The target is a magnesium transporter MgtE intracellular domain-containing protein from Oscillospiraceae.

Target sequence: MDENTKRMMEQLKADPAALRQLMQSRDGQALMQALTRPDNGAGLQRAMQSAMHGDMNVMAELVGRVAQSPEGAALMERVSQRLQK

Starting antibody Fv, numbered sequentially along each chain: VH: DVQLQESGPSLVKPSQTLSLTCSVTGDSISSGEWSWIRKFPGNRLEYMGFVLDKDDTYYNPSLKSRISITRDTSKNQYYLDLNSVTTEDTATYYCANELLDYWGQGTLVTVSA VL: DIVLTQSPATLSVTPGNSVSLSCRASQSVGFYLHWYQQKSHESPRLLIKYADQLVSGIPSRFSGSGSGTDFTLSINSVETEDFGMYFCQQSLLYPWTFGGGTKLEIK

Computed backbone of the complex, before any changes:
Amino acid sequence: MDENTKRMMEQLKADPAALRQLMQSRDGQALMQALTRPDNGAGLQRAMQSAMHGDMNVMAELVGRVAQSPEGAALMERVSQRLQK
Amino acid sequence: DVQLQESGPSLVKPSQTLSLTCSVTGDSISSGEWSWIRKFPGNRLEYMGFVLDKDDTYYNPSLKSRISITRDTSKNQYYLDLNSVTTEDTATYYCANELLDYWGQGTLVTVSA
Amino acid sequence: DIVLTQSPATLSVTPGNSVSLSCRASQSVGFYLHWYQQKSHESPRLLIKYADQLVSGIPSRFSGSGSGTDFTLSINSVETEDFGMYFCQQSLLYPWTFGGGTKLEIK
């Protein structure tokens, strides 16, 4: 799994305000669309359920797959830059 | 029900600052991205930028030395300032929410000597 | 900047007939393409988001399709209330950009 993706997820887990702000942003909404579109949200729902039980690996894998397309990589780069202070 | 409404002068002289206010009701501007868009004569639309808070903004590079977008959450308003206007800034100005699914009515601003 | 080219510039149609409006992007925008309607003296109204998702409250005669660089807005059985301007807009790369528009008018 990509080290940058893992670092980003740990950062968001530790900072609920940053997560809320991201999810209210255009980039956060674009990411949600990329995560839900392939299977109408089924994979994201499973990843969220696993995260509720402390397993973040499913979510990290799902987000990592988004970054494999050119469009997803550009989006993840903007999200990463938004999280840097 | 979210409503946005632009207000400000309809006529501005060249070299002055165009200043507009967007008043928002039915939602709080303390969250989300709040945008300004303009439509030139001839139906060309230009995305101008957004504000999240005082230090988190985005500005179209075509405008970035002239544009400022700010907000006042206590009044539930956000603002557009466009410096050093020319007649080419004549347009209808709209405010809109982050996903551009709620728009104000638009306000025509004419820049003329 | 990503350039969105809409065609045709003007489309004349008799109510009851169906039409398709084209939007082409200068580079791929994935599915991050949206469609707006703007009637005279009104603000834009979002019709389709993310290429093919019909917005709640929009009549089902509107539909969107496409991905990457080629997108289509379809209107089945055009009604007189549908005439006006139609714009596409991309949200993949900043600055967000709009197409030049298609004017839909009654023949």

All structures here are computer models, and every effect on binding is a prediction from their interfaces, not a measurement.

## Variant 1

With VH S31G in CDR-H1 and VH F50L in CDR-H2, predicted affinity is essentially unchanged. Serine and glycine alike only graze target Q24. The leucine gives up the phenylalanine's contact with target R26, and VH E98 loses a backbone hydrogen bond there, at little apparent cost. The starting design is kept.

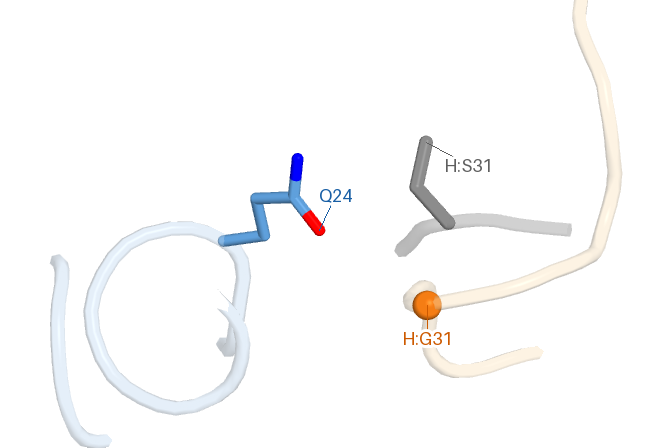
VH S31G beside target Q24, with the old side chain in gray, the new in orange and the target in blue. Dashes in these pictures mark polar contacts in a single prediction; the discussion ignores those that don't recur across predictions.

## Variant 2

The modelled interface deteriorates when VH E98T in CDR-H3 is combined with VL L92W in CDR-L3. Originally, E98 makes a backbone hydrogen bond to target R26, while L92 rests against target E71 and bonds through its backbone to R78. Tryptophan may be too bulky there, but the variant cannot be placed reliably, leaving the cause open.

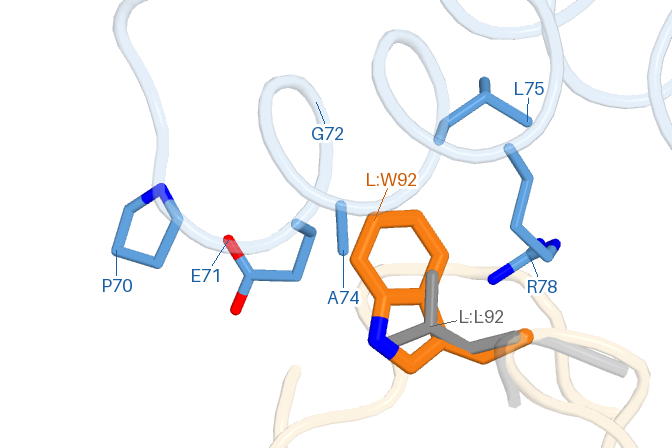
VL L92W overlaid on the earlier pose, with target P70, E71, G72, A74, L75 and R78.

## Variant 3

Carrying VH L100W in CDR-H3 and VL Y50W in CDR-L2, this variant is predicted to bind far more tightly. W100 lies against target R26, which the leucine hardly reached. W50 keeps the tyrosine's contacts with target Q33 and R37 and extends to R26, Q29 and A30. Broad indole rings probably suit both the arginine and the helical surface exposed around the small alanine. Both changes are carried forward.

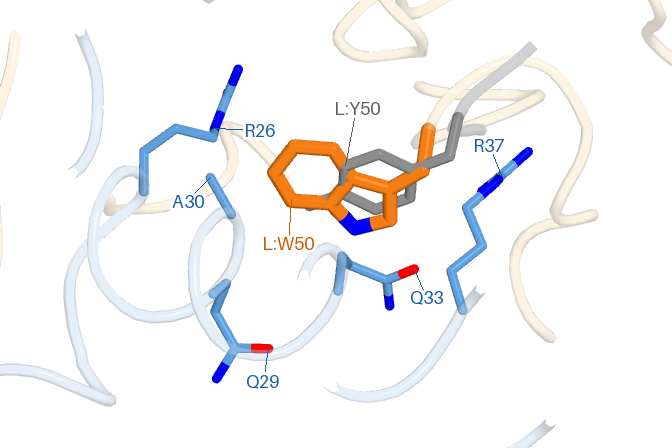
VL Y50W with target R26, Q29, A30, Q33 and R37.

## Variant 4

VH E33Y in CDR-H1 and VL D52W in CDR-L2 bring a large decrease in predicted affinity. In the best design so far, E33 touches target S25 and hydrogen-bonds to the R26 backbone, and D52 forms a salt bridge with target R37. No dependable pose emerges, though replacing acids with bulky aromatics plausibly suits this arginine-rich surface poorly.

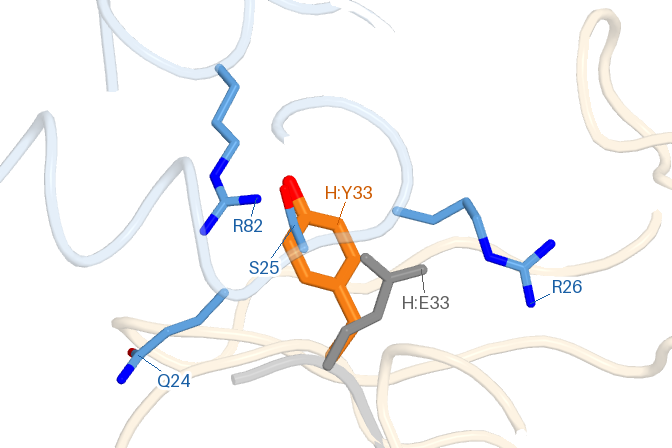
VH E33Y overlaid on the earlier pose, with target Q24, S25, R26 and R82.

## Variant 5

Pairing VH S31R with VL Y32A in CDR-L1 makes the modelled interface deteriorate sharply. The serine's hydrogen bond to target Q24 gives way to a glancing contact with Q21, and alanine loses the tyrosine's packing against target A30 and L75. VH D56 also loses a salt bridge to target K85. Added positive charge near a basic surface may contribute, but neither change is isolated.

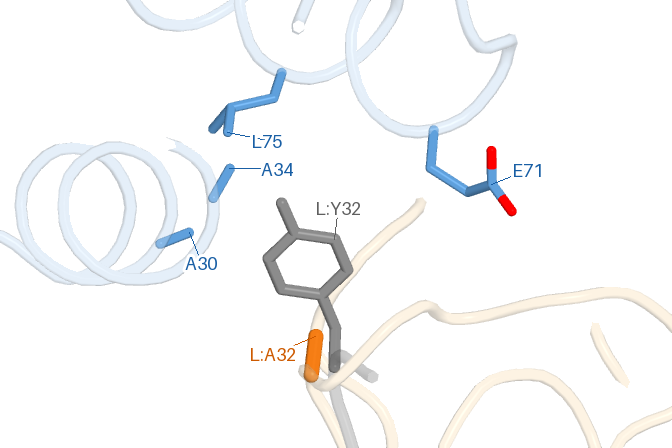
VL Y32A with target A30, A34, E71 and L75.

## Variant 6

A variant with VH L99G in CDR-H3 and VL S28G in CDR-L1 is predicted to bind more weakly. L99 lies against target R26 and Q29, whereas glycine only brushes R26, and the hydrogen bond from S28 to target E71 disappears. New hydrogen bonds from VH to target Q21 and Q29 apparently fail to compensate.

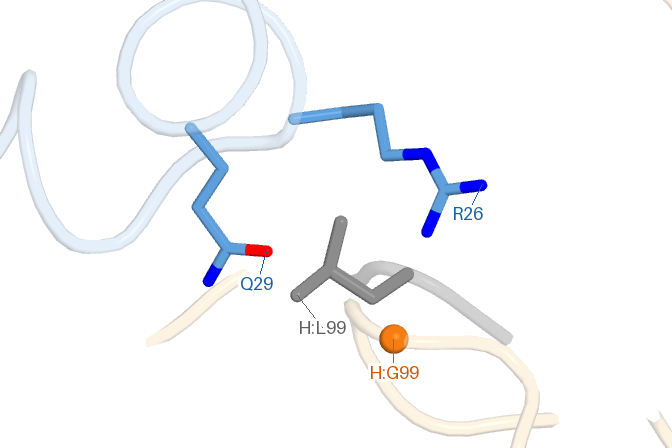
VH L99G with target R26 and Q29.

## Variant 7

Predicted affinity decreases steeply with VH L99D and VL F31D, the latter in CDR-L1. The original leucine covers target R26 and Q29, and the phenylalanine covers Q33, A34 and R37. The variant's placement is uncertain, but the outcome suggests that nearby arginines do not make aspartate an adequate substitute for nonpolar packing.

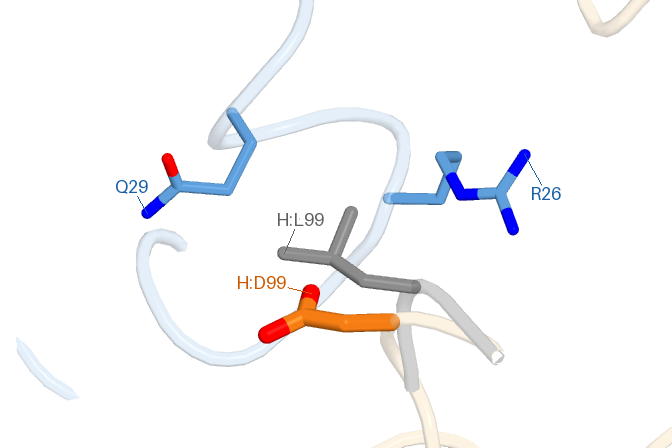
VH L99D overlaid on the earlier pose, with target R26 and Q29.

## Variant 8

VH S31Q, together with VL V29E in CDR-L1, probably decreases predicted affinity. The longer glutamine hydrogen-bonds to target Q21 instead of Q24, and VH L52 loses contact with target R82. Like the valine, E29 only skims target E71, so it adds a potentially repulsive charge without gaining a partner. The best design so far is retained.

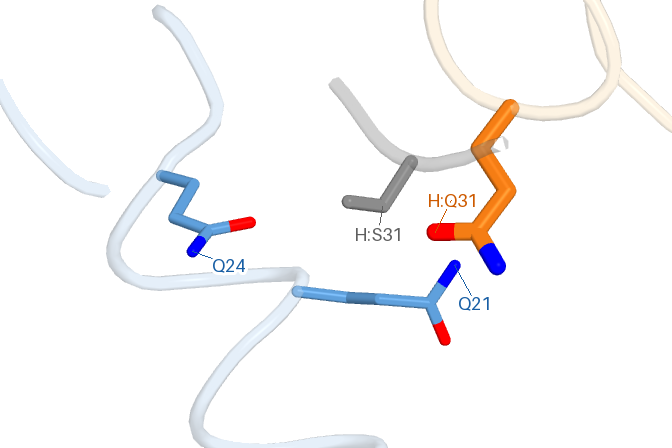
VH S31Q with target Q21 and Q24.

## Variant 9

With the adjacent CDR-H1 changes VH S31T and VH G32F, the modelled interface probably deteriorates. Phenylalanine settles against target Q24, which glycine scarcely met, but threonine does not preserve the serine's hydrogen bond to it. VH L52 again leaves target R82. The added packing seems not to repay these losses.

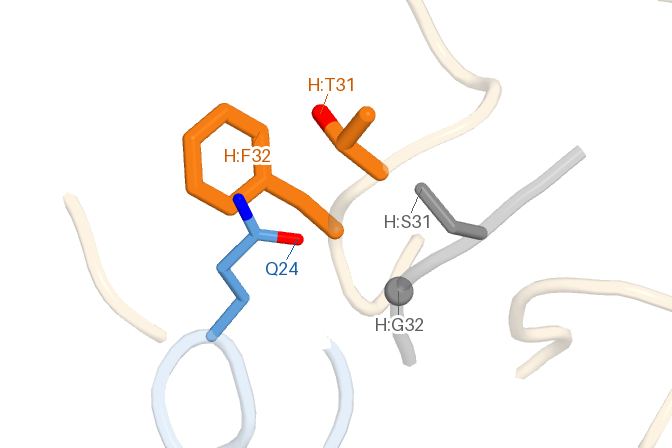
VH G32F and VH S31T beside target Q24.

## Variant 10

Introducing VH L52Y in CDR-H2 and VL G30L in CDR-L1 gives a variant predicted to bind much more weakly. Beforehand, L52 leans on target R82 and G30 lies at the fringe of target E71. Larger residues could crowd the interface or distort the loops, but without a trustworthy pose the contacts offer no explanation.

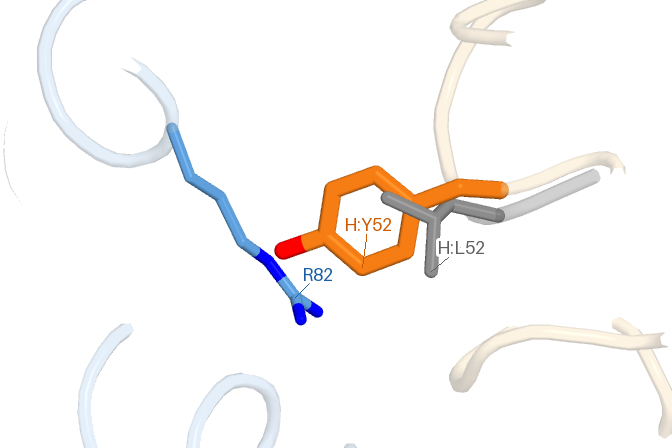
VH L52Y overlaid on the earlier pose, with target R82.

## Variant 11

The modelled interface deteriorates greatly with VH D53Y in CDR-H2 and VL L92W. Tyrosine removes the charge behind D53's salt bridge to target R82, and tryptophan replaces the leucine against target E71. Both variants containing L92W lack a reliable pose, which casts suspicion on it, although each also removes an acid.

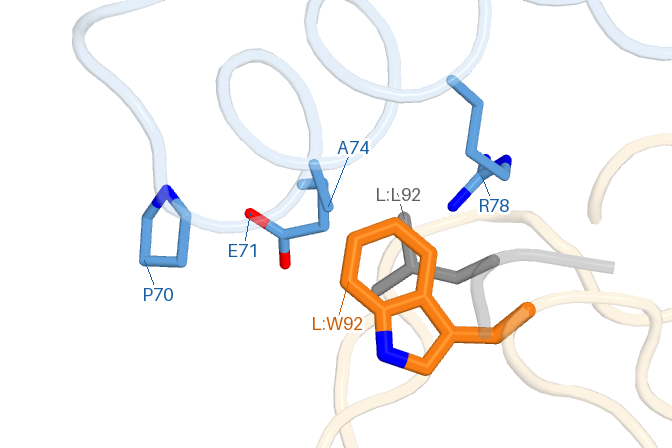
VL L92W with target P70, E71, A74 and R78.

## Variant 12

Predicted affinity increases with VL S91P and VL W96F, both in CDR-L3. Proline makes less contact with target R26 than serine does, while phenylalanine preserves the aromatic packing there. VH E33 gains salt bridges to target R26 and R82, although VH S31 loses its bond to Q24. The reshaped loop may let R26 sit better against the glutamate. This becomes the best design so far.

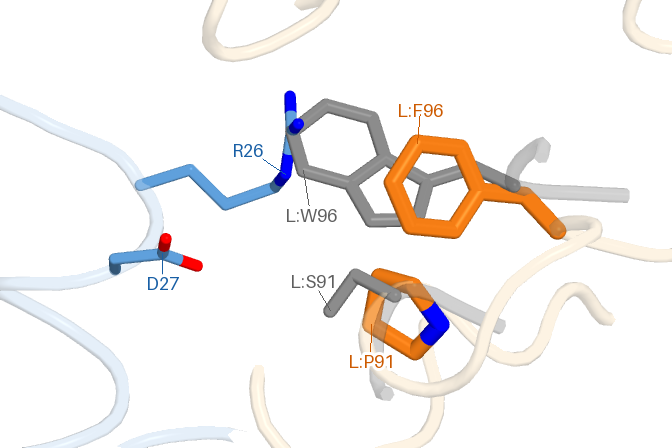
VL W96F and VL S91P with target R26 and D27.

## Variant 13

When VL Y32S is joined by VL A51D in CDR-L2, the modelled interface improves. Alanine hardly reaches target R37, whereas aspartate lies against it and forms a salt bridge. Serine surrenders the tyrosine's contacts with target A30 and E71, but VL W50 gains contact with R26 and a hydrogen bond to Q29, and VL F31 reaches P38. The new charge pair plausibly drives the gain, and the tyrosine, despite variant 5, is dispensable in this setting. Both changes are kept.

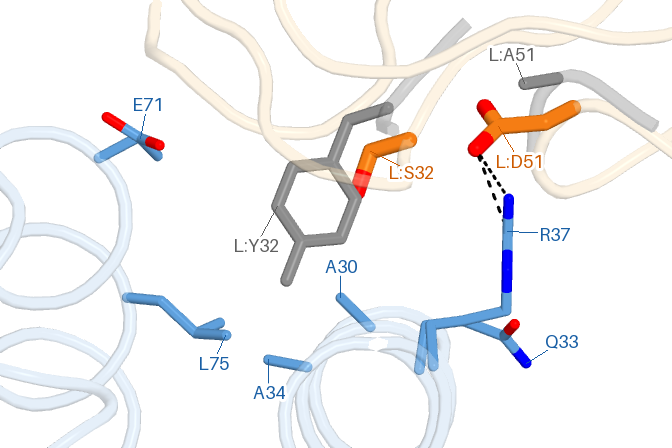
VL Y32S and VL A51D with target A30, Q33, A34, R37, E71 and L75.

## Variant 14

VH D53E and VL P91G yield a variant predicted to bind far more weakly. The longer acid forms a salt bridge with target R82, but VH E33 loses its own. Glycine, like proline, makes little contact with target R26, yet VH W100 and VL W50 both lose their packing against it. A more flexible CDR-L3 may unsettle the aromatic surroundings of this arginine.

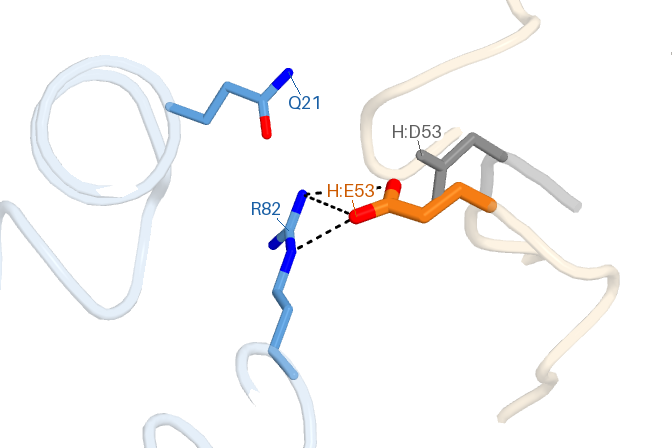
VH D53E with target Q21 and R82.

## Variant 15

Combining VL S28D with VL Y94M in CDR-L3 decreases predicted affinity. Aspartate replaces a hydrogen bond to target E71 with a close approach of like charges. Methionine still lies against target R78 but lacks the tyrosine's hydroxyl and loses its bond to R82. Either could contribute, as could the loss of VL F31's contacts with target Q33 and A34.

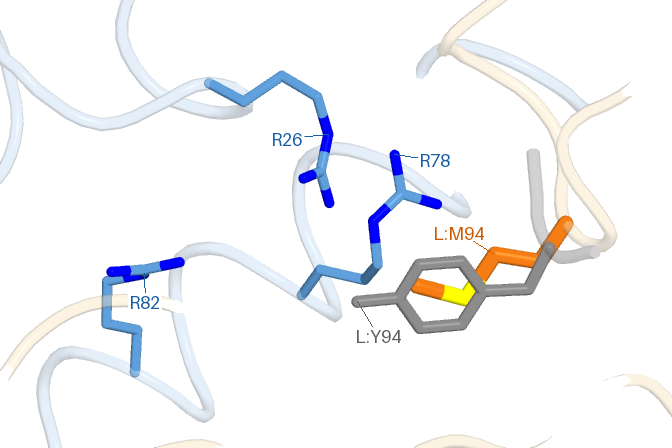
VL Y94M with target R26, R78 and R82.

## Variant 16

The modelled interface deteriorates with VL W50Y and VL D52N. Tyrosine still covers target Q29, A30 and Q33 and bonds to the R26 backbone, but loses the packing against R26 and the hydrogen bond to Q29. Neutral asparagine cannot keep the salt bridge to target R37. VL F31 also loses contact with target Q33, A34 and P38, suggesting a looser fit along this helix.

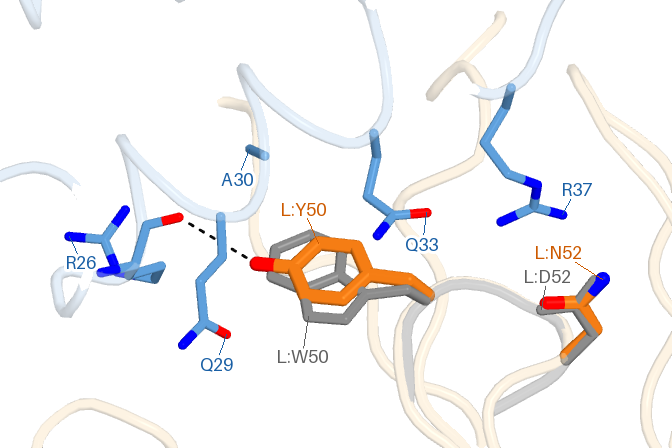
VL W50Y and VL D52N with target R26, Q29, A30, Q33 and R37.

## Variant 17

Restoring two starting residues through VL W50Y and VL D51A gives a variant predicted to bind more weakly. Tyrosine again lacks the tryptophan's packing against target R26 and its bond to Q29, while alanine forfeits the salt bridge to R37. VL F31 loses the same contacts as in variant 16. Since both variants also remove an acid, the cost of tyrosine alone is unknown.

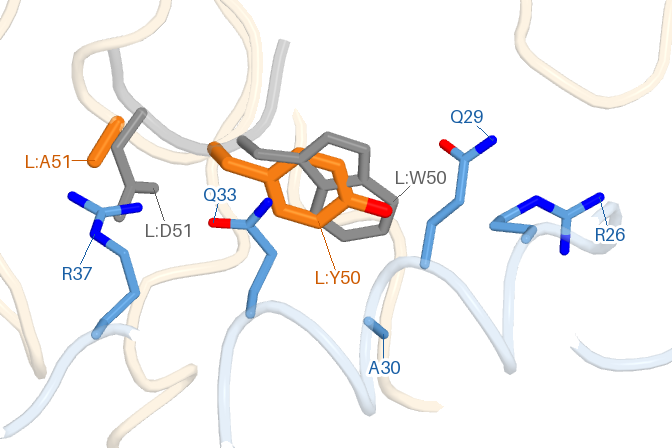
VL W50Y and VL D51A with target R26, Q29, A30, Q33 and R37.

## Variant 18

With VH E98Y and VL W50H, predicted affinity decreases substantially. Tyrosine lies against target Q24, S25 and Q29 but abandons the glutamate's packing and hydrogen bonds at R26. The smaller histidine retains only the contacts with target Q33 and R37. Both changes thus withdraw from R26, a likely reason for the decline.

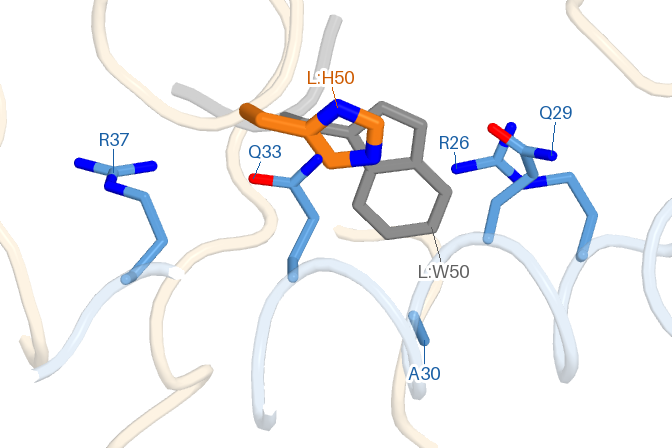
VL W50H with target R26, Q29, A30, Q33 and R37.

## What the predictions favor

Variant 13 is the best design overall and is predicted to bind far more tightly than the starting Fv. It carries VH L100W and VL Y32S, Y50W, A51D, S91P and W96F.

Final sequence: VH: DVQLQESGPSLVKPSQTLSLTCSVTGDSISSGEWSWIRKFPGNRLEYMGFVLDKDDTYYNPSLKSRISITRDTSKNQYYLDLNSVTTEDTATYYCANELWDYWGQGTLVTVSA VL: DIVLTQSPATLSVTPGNSVSLSCRASQSVGFSLHWYQQKSHESPRLLIKWDDQLVSGIPSRFSGSGSGTDFTLSINSVETEDFGMYFCQQPLLYPFTFGGGTKLEIK

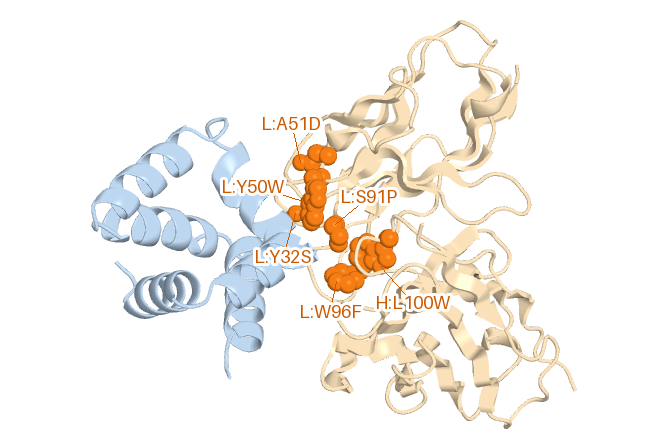
The final complex, with the target in pale blue, the binder in pale orange and side chains that differ from the start as orange spheres.

The predictions favor a binder that surrounds target R26 with both packing and polar partners. VH L99, VH W100, VL W50 and VL F96 supply nonpolar and aromatic surface, VH E98 supplies hydrogen bonds, and VH E33 forms salt bridges to R26 and R82. The target helix from Q29 to R37 appears to suit broad aromatics at VL 31 and 50, with aspartates at VL 51 and 52 to meet R37.

Near target E71, the predictions favor a neutral hydrogen-bond donor at VL 28 and leucine at VL 92. Tyrosine at VL 94 both lies against target R78 and bonds to R82, and proline at VL 91 may help by shaping the loop.

Because the changes come in pairs, these individual preferences remain inferences. The models argue against acids beside target E71, added bulk at VL 92, smaller rings at VL 50, removal of the acids that meet the target's arginines, and glycine or aspartate in place of the nonpolar side chains covering its helices.